Side-chain changes in a nanobody against an anti-sigma factor antagonist

The target, an anti-sigma factor antagonist from Bacteroidales or one domain of it: MEIEILKEDNKLRIIPKGRLDTSAATEFDSKVASAGEKIDTDVEIDCHELEYISSSGLRSFISILKKARENDKKVTVNGLTPQLKSIFDMTGFSKLFNI

The starting nanobody: QVQLQESGGGLVQAGGSLRLSCAASGSIDDYVTMGWYRQAPGKQRELVAAIFGDIYKIYANSVKGRFTISRDNAANTVYLQMNSLKPEDTAVYYCNVVVLSPDREFEPYWGQGTQVTVSS

In silico complex, binder last:
Amino acid sequence: MEIEILKEDNKLRIIPKGRLDTSAATEFDSKVASAGEKIDTDVEIDCHELEYISSSGLRSFISILKKARENDKKVTVNGLTPQLKSIFDMTGFSKLFNI
Amino acid sequence: QVQLQESGGGLVQAGGSLRLSCAASGSIDDYVTMGWYRQAPGKQRELVAAIFGDIYKIYANSVKGRFTISRDNAANTVYLQMNSLKPEDTAVYYCNVVVLSPDREFEPYWGQGTQVTVSS
């Protein structure tokens, strides 16, 4: 699992790559926390290279959303494969993240 | 396999309340989400409310502040308390459960639906 985090002027861009399984979710959370202890910009989670997501990975996305909303920031999720979009649809995450 | 038993629908006057209940049973112990969708005549099925795990709740904007979702984890039962009901809440309400299968796939299960009718 590789994770790329880019800080831009008014946007934090998070790019998970590969499989966001239970162990990878722990590393993902740690790297997001290291990029900024609070989320004070809008966030883009770019999933074009994301292949799999576990329930722990979904929880990590919720954690980002909660932190961003504490500062009235938006979280955008894009690039989901059809298979991952189906997971977001069936869990209600598509509604939650406006996909 | 998961079996879903819904109850609590019916006819109620506008401004009234109903409580929907859905018990989930079967050989699956790992429930990812439990919740409620609804479908009014001529409309698409839409999310009403869901619980992810034990702690995160999702609501449609149209029901926020009026509906409350809750879960009894010991009984794998999800409840929808519907207050301040409006005629536009009239729909068939479906229980929905998403589980993680042994193959690590997300699998949805649906109840048969219960009618909620709100008269003016």

The site was mostly helical, with hydrophobic target residues such as Leu58, Ile62, Met90, Phe93 and Leu96 bordered by polar side chains and loops. The nanobody met it mainly through CDR2 and CDR3. Numbering runs sequentially along each chain, without an antibody scheme, and all edits are in the binder. Every structure and outcome here is a model's prediction, plausible but untested by experiment.

Each mutant was made from and compared with the working design, the best so far, which was initially the starting nanobody.

1. F52W ranked lower. In CDR2, Phe52 had rested against target Leu58, Arg59 and Phe93, but with tryptophan the model could not place the binder reliably. The larger ring may not have fitted, and the edit was dropped.

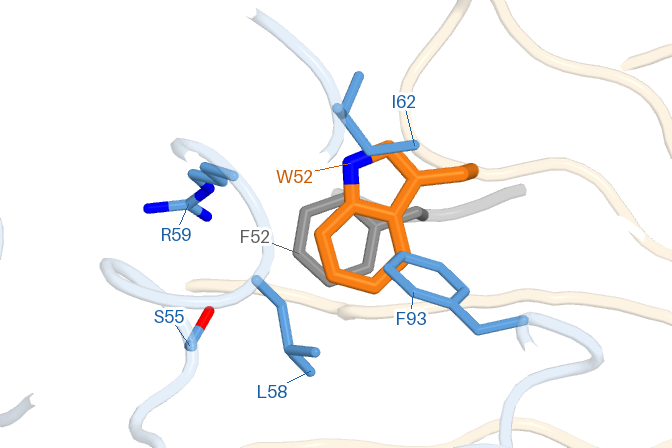
F52W beside target Leu58, Arg59 and Phe93, with the old side chain gray, the new one orange and target residues blue. Each close-up shows one of several predicted models, with close polar atoms joined by dashes; only those that persist from model to model count as bonds in the text.

2. Y56W+R104H also ranked lower. Tyr56 in CDR2 had lain against target Ile62, Lys66 and Leu96, while Arg104 in CDR3 only grazed target Tyr52. No dependable complex emerged to show which edit was responsible, and neither was kept.

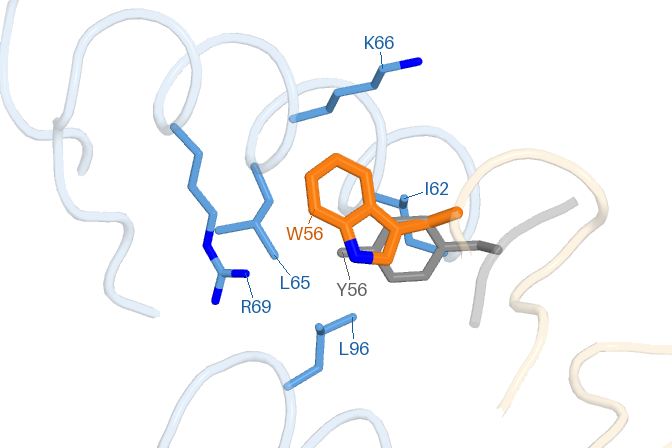
Y56W near target Ile62, Lys66 and Leu96.

3. L100Q+P108A, both in CDR3, ranked far higher and became the working design. Leu100 had made no lasting contact, whereas Gln100 hydrogen-bonded to target Tyr52 and to the side chain and backbone of Ser55. Ala108 touched target Met90, as proline had. An amide suits this polar edge and plausibly explains the gain, though the two edits were not separated.

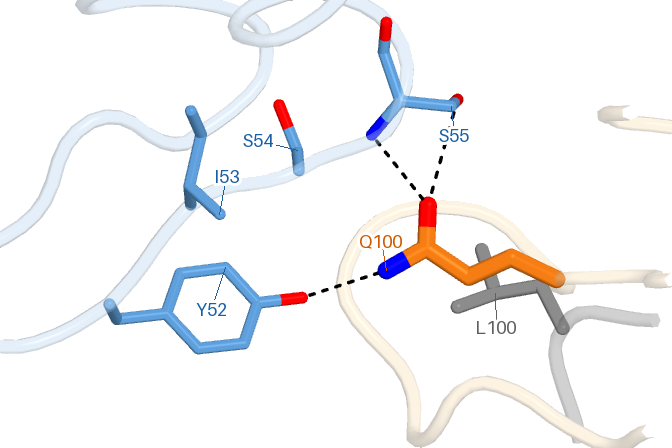
L100Q with target Tyr52 and Ser55.

4. F52D+D103A ranked far lower and was discarded. Asp52 kept only faint traces of the ring's contacts with target Arg59, Ile62 and Phe93, and lost Leu58. In CDR3, Ala103 gave up aspartate's hydrogen bonds to target Thr22 and Tyr52. Putting a charge on a largely hydrophobic patch was probably costly, but either edit could have contributed.

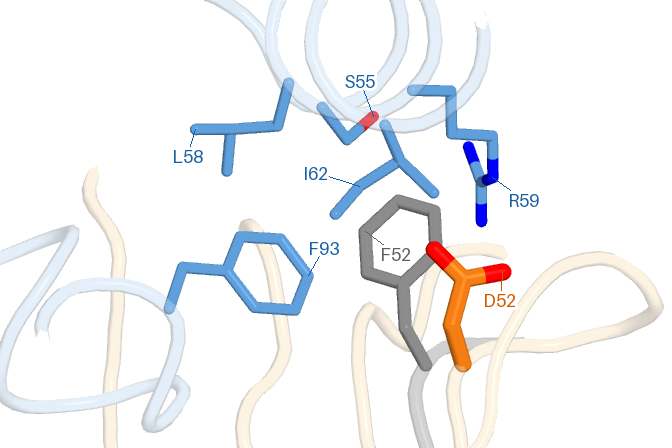
F52D facing target Leu58, Arg59, Ile62 and Phe93.

5. With V32T+R104W, the mutant ranked far lower and was set aside. Thr32 in CDR1 still touched target Ser55, and Trp104 retained the backbone hydrogen bond that Arg104 now made to target Tyr52. Binder Asp103 lost its bond to the target Thr22 backbone, but the contacts do not readily explain so large a drop.

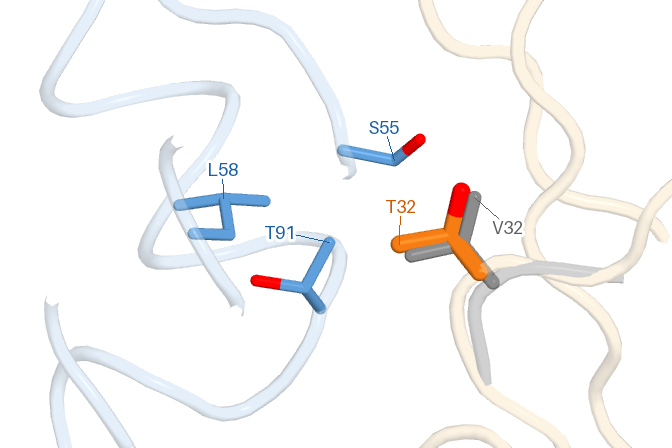
V32T next to target Ser55, Leu58 and Thr91.

6. G53P+D54L ranked higher and was carried forward. Neither CDR2 position had held a steady contact. Now Pro53 met target Arg59 and Phe93, while Leu54 lay across Arg59, Ile62, Ser63 and Lys66, bonding to the last through its own backbone. Binder Phe52 left target Leu58 and Arg59, and binder Thr33 gained a hydrogen bond to the target Thr91 backbone. Arginine and lysine have long nonpolar stems, which may be why hydrophobic partners suited them.

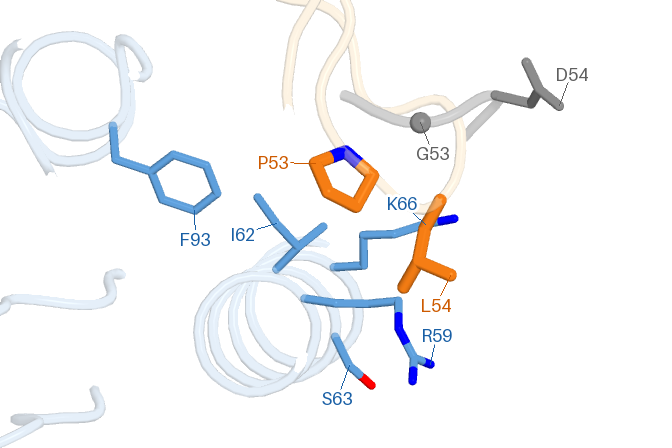
G53P+D54L with target Arg59, Ile62, Ser63, Lys66 and Phe93, the old binder laid onto the new pose.

7. V98L ranked far lower, so valine stayed. This CDR3 position touched target Met90 and Thr91 with either side chain, but binder Thr33 and Pro53 lost target Phe93, and Leu54 lost target Arg59. The longer leucine may have shifted the neighboring loops.

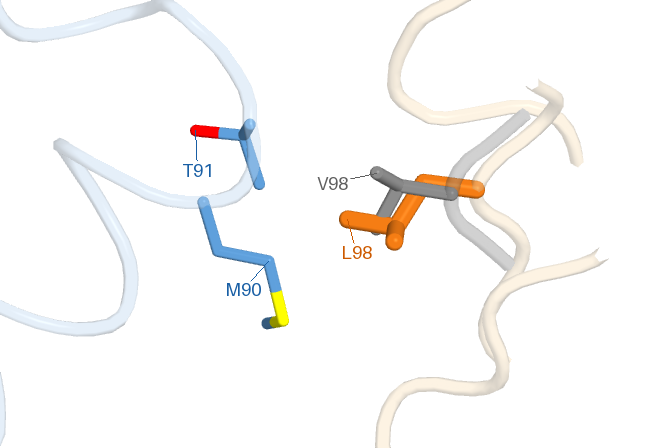
V98L against target Met90 and Thr91.

8. I58Y ranked higher, giving a new working design. Like isoleucine, the CDR2 tyrosine lay against target Lys95 and Leu96. Binder Pro53 gained target Ile62, while Leu54 lost its backbone bond to target Lys66. The broad ring perhaps covered the lysine stem and leucine more fully, although its unchanged partners leave the cause uncertain.

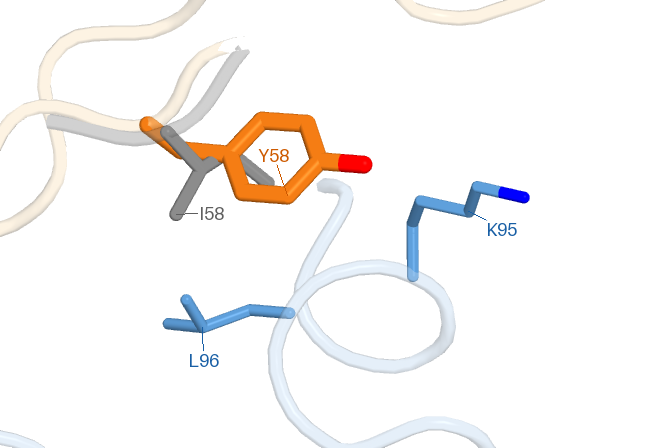
I58Y alongside target Lys95 and Leu96.

9. Y56L+F106V ranked far lower and was not adopted. Leu56 kept target Ile62, Leu65 and Leu96, but lost tyrosine's contact with Lys66 and its hydrogen bond to Arg69. In CDR3, Phe106 had spanned target Ser54, Ser55, Leu58, Ile87 and Thr91; valine reached just Ile87 and Met90. Binder Gln100 also lost its bond to target Tyr52, so the cost could have come from either loop.

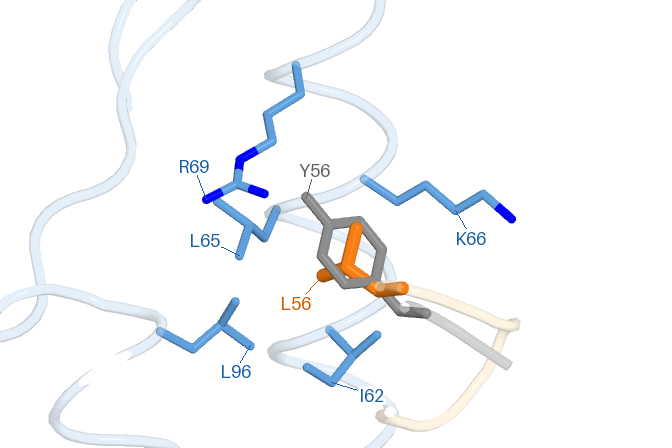
Y56L among target Ile62, Leu65, Lys66, Arg69 and Leu96.

10. For V98I+F106V, the ranking was again far lower, and both edits were dropped. Ile98 preserved the contacts with target Met90 and Thr91, but Val106 touched only Met90. The bond from Gln100 to target Tyr52 disappeared here too, hinting that valine at 106 unsettled CDR3. Extra bulk at 98 may also have mattered.

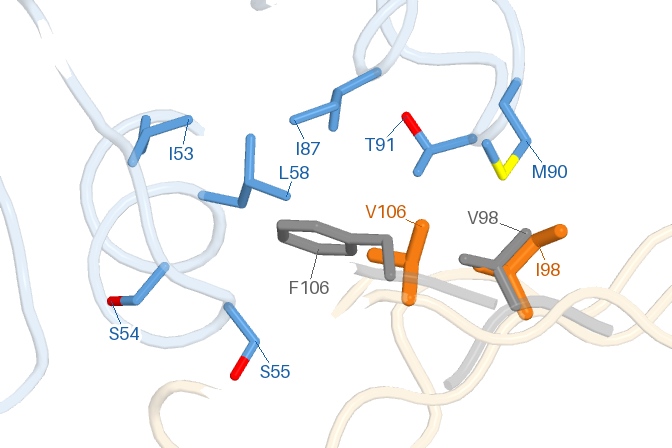
V98I+F106V near target Ser54, Ser55, Leu58, Ile87, Met90 and Thr91.

11. F106Y ranked about level, and phenylalanine was retained. Tyrosine preserved most of the ring's packing and added hydrogen bonds to the target backbone at Ile53, Ser54 and Ser55. Those bonds may merely have repaid the cost of taking a hydroxyl out of water.

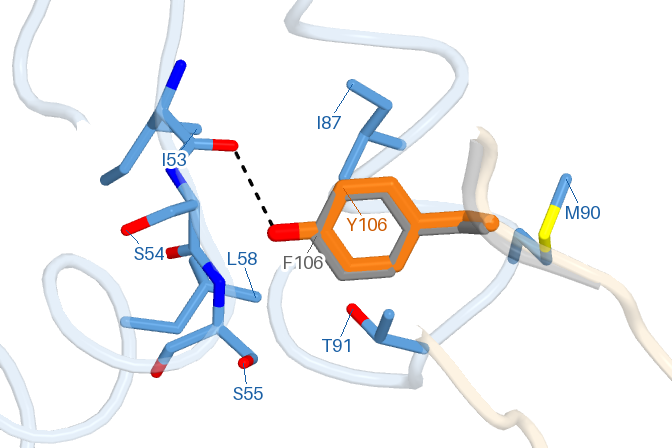
F106Y with target Ile53, Ser54, Ser55, Leu58 and Ile87.

12. V98L, now in the design carrying Tyr58, ranked far lower and was again rejected. Leucine touched target Thr91 but no longer Met90, and binder Thr33 lost both its packing and its hydrogen bond to Thr91. Two drops from this single edit suggest there was little room for a longer side chain.

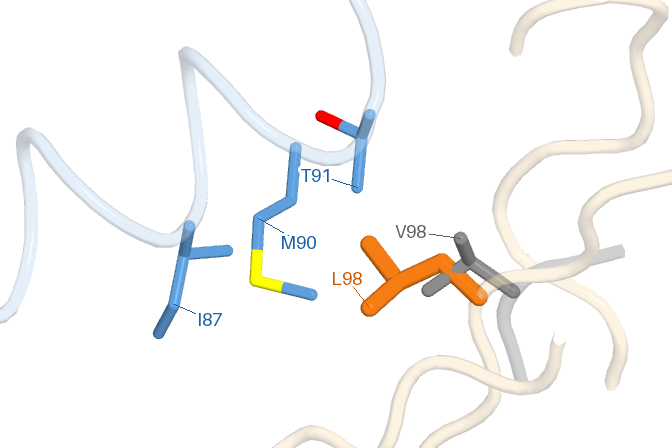
V98L beside target Ile87, Met90 and Thr91.

13. V98T+F106I left the ranking essentially unchanged and was not carried forward. Threonine, close to valine in shape, maintained contact with target Met90 and Thr91. Ile106 only brushed target Ser55, Leu58, Ile87, Met90 and Thr91. A ring at 106 was therefore dispensable in this pairing, though the contacts do not show why so much lost packing was tolerated.

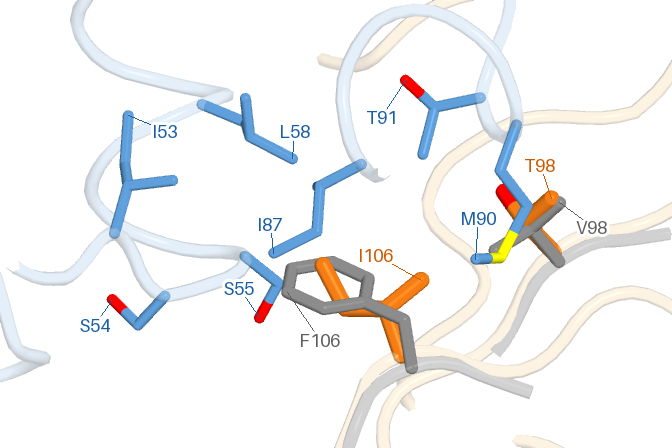
V98T+F106I near target Leu58, Ile87, Met90 and Thr91.

14. F52N+Q100V ranked far lower, leaving the working design as it was. Phe52 had covered target Ile62, Gly92, Phe93 and Leu96, whereas asparagine scarcely reached Ile62. Val100 could not make glutamine's hydrogen bonds to target Tyr52 and Ser55. Each edit seemed mismatched to its surface, one polar against hydrophobic residues and the other the reverse.

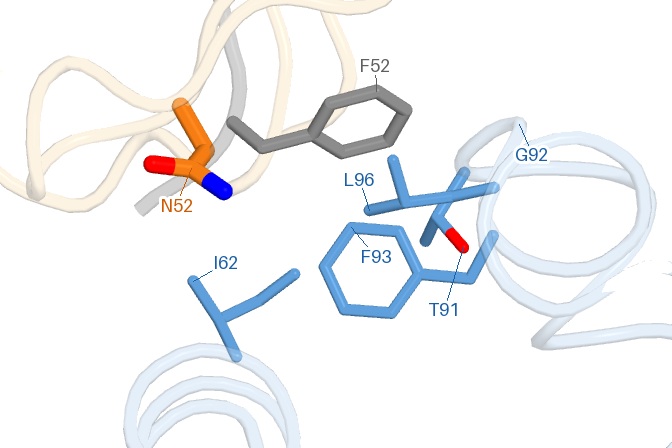
F52N facing target Ile62, Gly92, Phe93 and Leu96.

15. The mutant Y56N+Y58R ranked far lower and was abandoned. Asn56 lost the bond to target Arg69 and all packing except a slight touch on Ile62. Arg58 hydrogen-bonded to target Asn98 and the Lys95 backbone, but left Leu96. The new polar contacts apparently could not make up for the surface the two rings had covered.

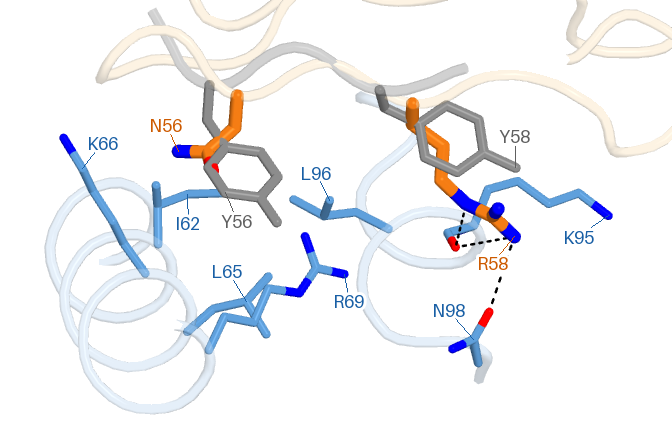
Y56N+Y58R with target Ile62, Arg69, Lys95, Leu96 and Asn98.

16. V32Y+F52V ranked far lower and was not kept. Where Val32 had been marginal, tyrosine packed against target Ser55, Leu58, Arg59 and Phe93 and bonded to the Ser55 backbone. Val52 kept target Ile62 and Phe93 but lost Gly92 and Leu96. Binder Pro53, Leu54 and Gln100 each lost a contact, so the added ring may have displaced its neighbors, or the smaller Val52 may have supported them less well.

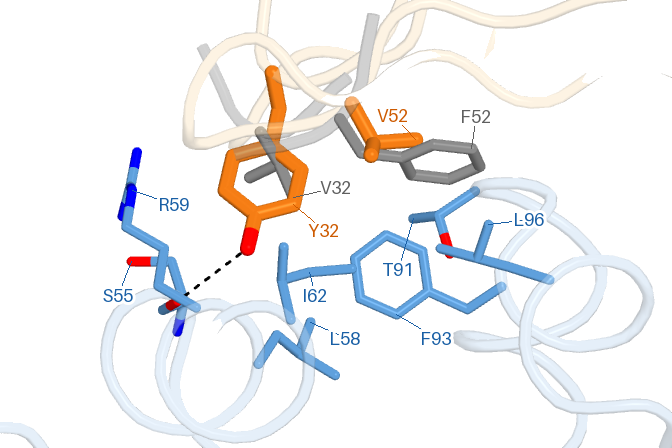
V32Y+F52V among target Ser55, Leu58, Arg59, Ile62, Phe93 and Leu96.

17. D103S+R104G ranked about the same, so the working design stood. Ser103 gave up aspartate's hydrogen bonds to target Thr22 but also removed a negative charge near target Asp21, effects that may have cancelled. Gly104, like arginine, hardly met target Tyr52. This tolerance points toward F52D as the likelier cause of the drop in mutant 4.

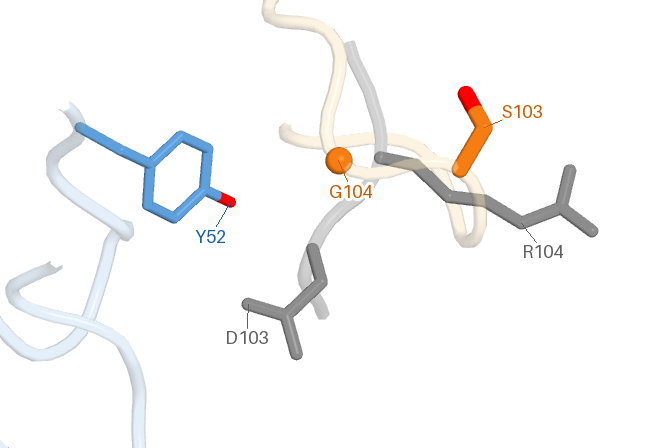
D103S+R104G near target Tyr52, the old binder laid onto the new pose.

The best design overall was mutant 8, carrying G53P+D54L+I58Y+L100Q+P108A. It ranked far higher than the starting nanobody, and its interface was predicted with confidence.

Its sequence: QVQLQESGGGLVQAGGSLRLSCAASGSIDDYVTMGWYRQAPGKQRELVAAIFPLIYKYYANSVKGRFTISRDNAANTVYLQMNSLKPEDTAVYYCNVVVQSPDREFEAYWGQGTQVTVSS

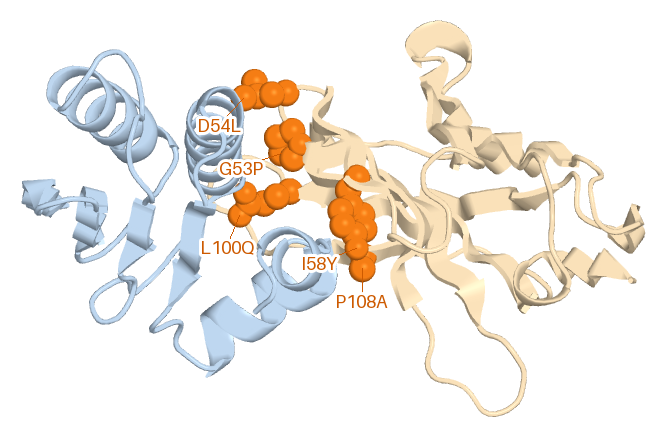
The final complex, with the target pale blue, the binder pale orange and the side chains that differ from the start as orange spheres.

For this target, the predictions favored a broad, mostly hydrophobic CDR2 face: Phe52 over target Ile62, Phe93 and Leu96, Pro53 and Leu54 along the helix bearing target Arg59, Tyr56 reaching target Arg69, and Tyr58 against target Lys95 and Leu96. In CDR3 they favored a valine-sized residue at 98 beside target Met90 and Thr91, and glutamine at 100 to hydrogen-bond with target Tyr52 and Ser55. Binder Thr33 added a bond to the target Thr91 backbone. Position 106 accepted phenylalanine or tyrosine, or isoleucine alongside Thr98, while 103 and 104 tolerated a pair of small residues.

The clearest edits to avoid were leucine at 98 and tryptophan at 52. Every other mutant that replaced Phe52 or Tyr56, altered Val32 or put valine at 106 also ranked lower, though each carried a second edit that could share the blame.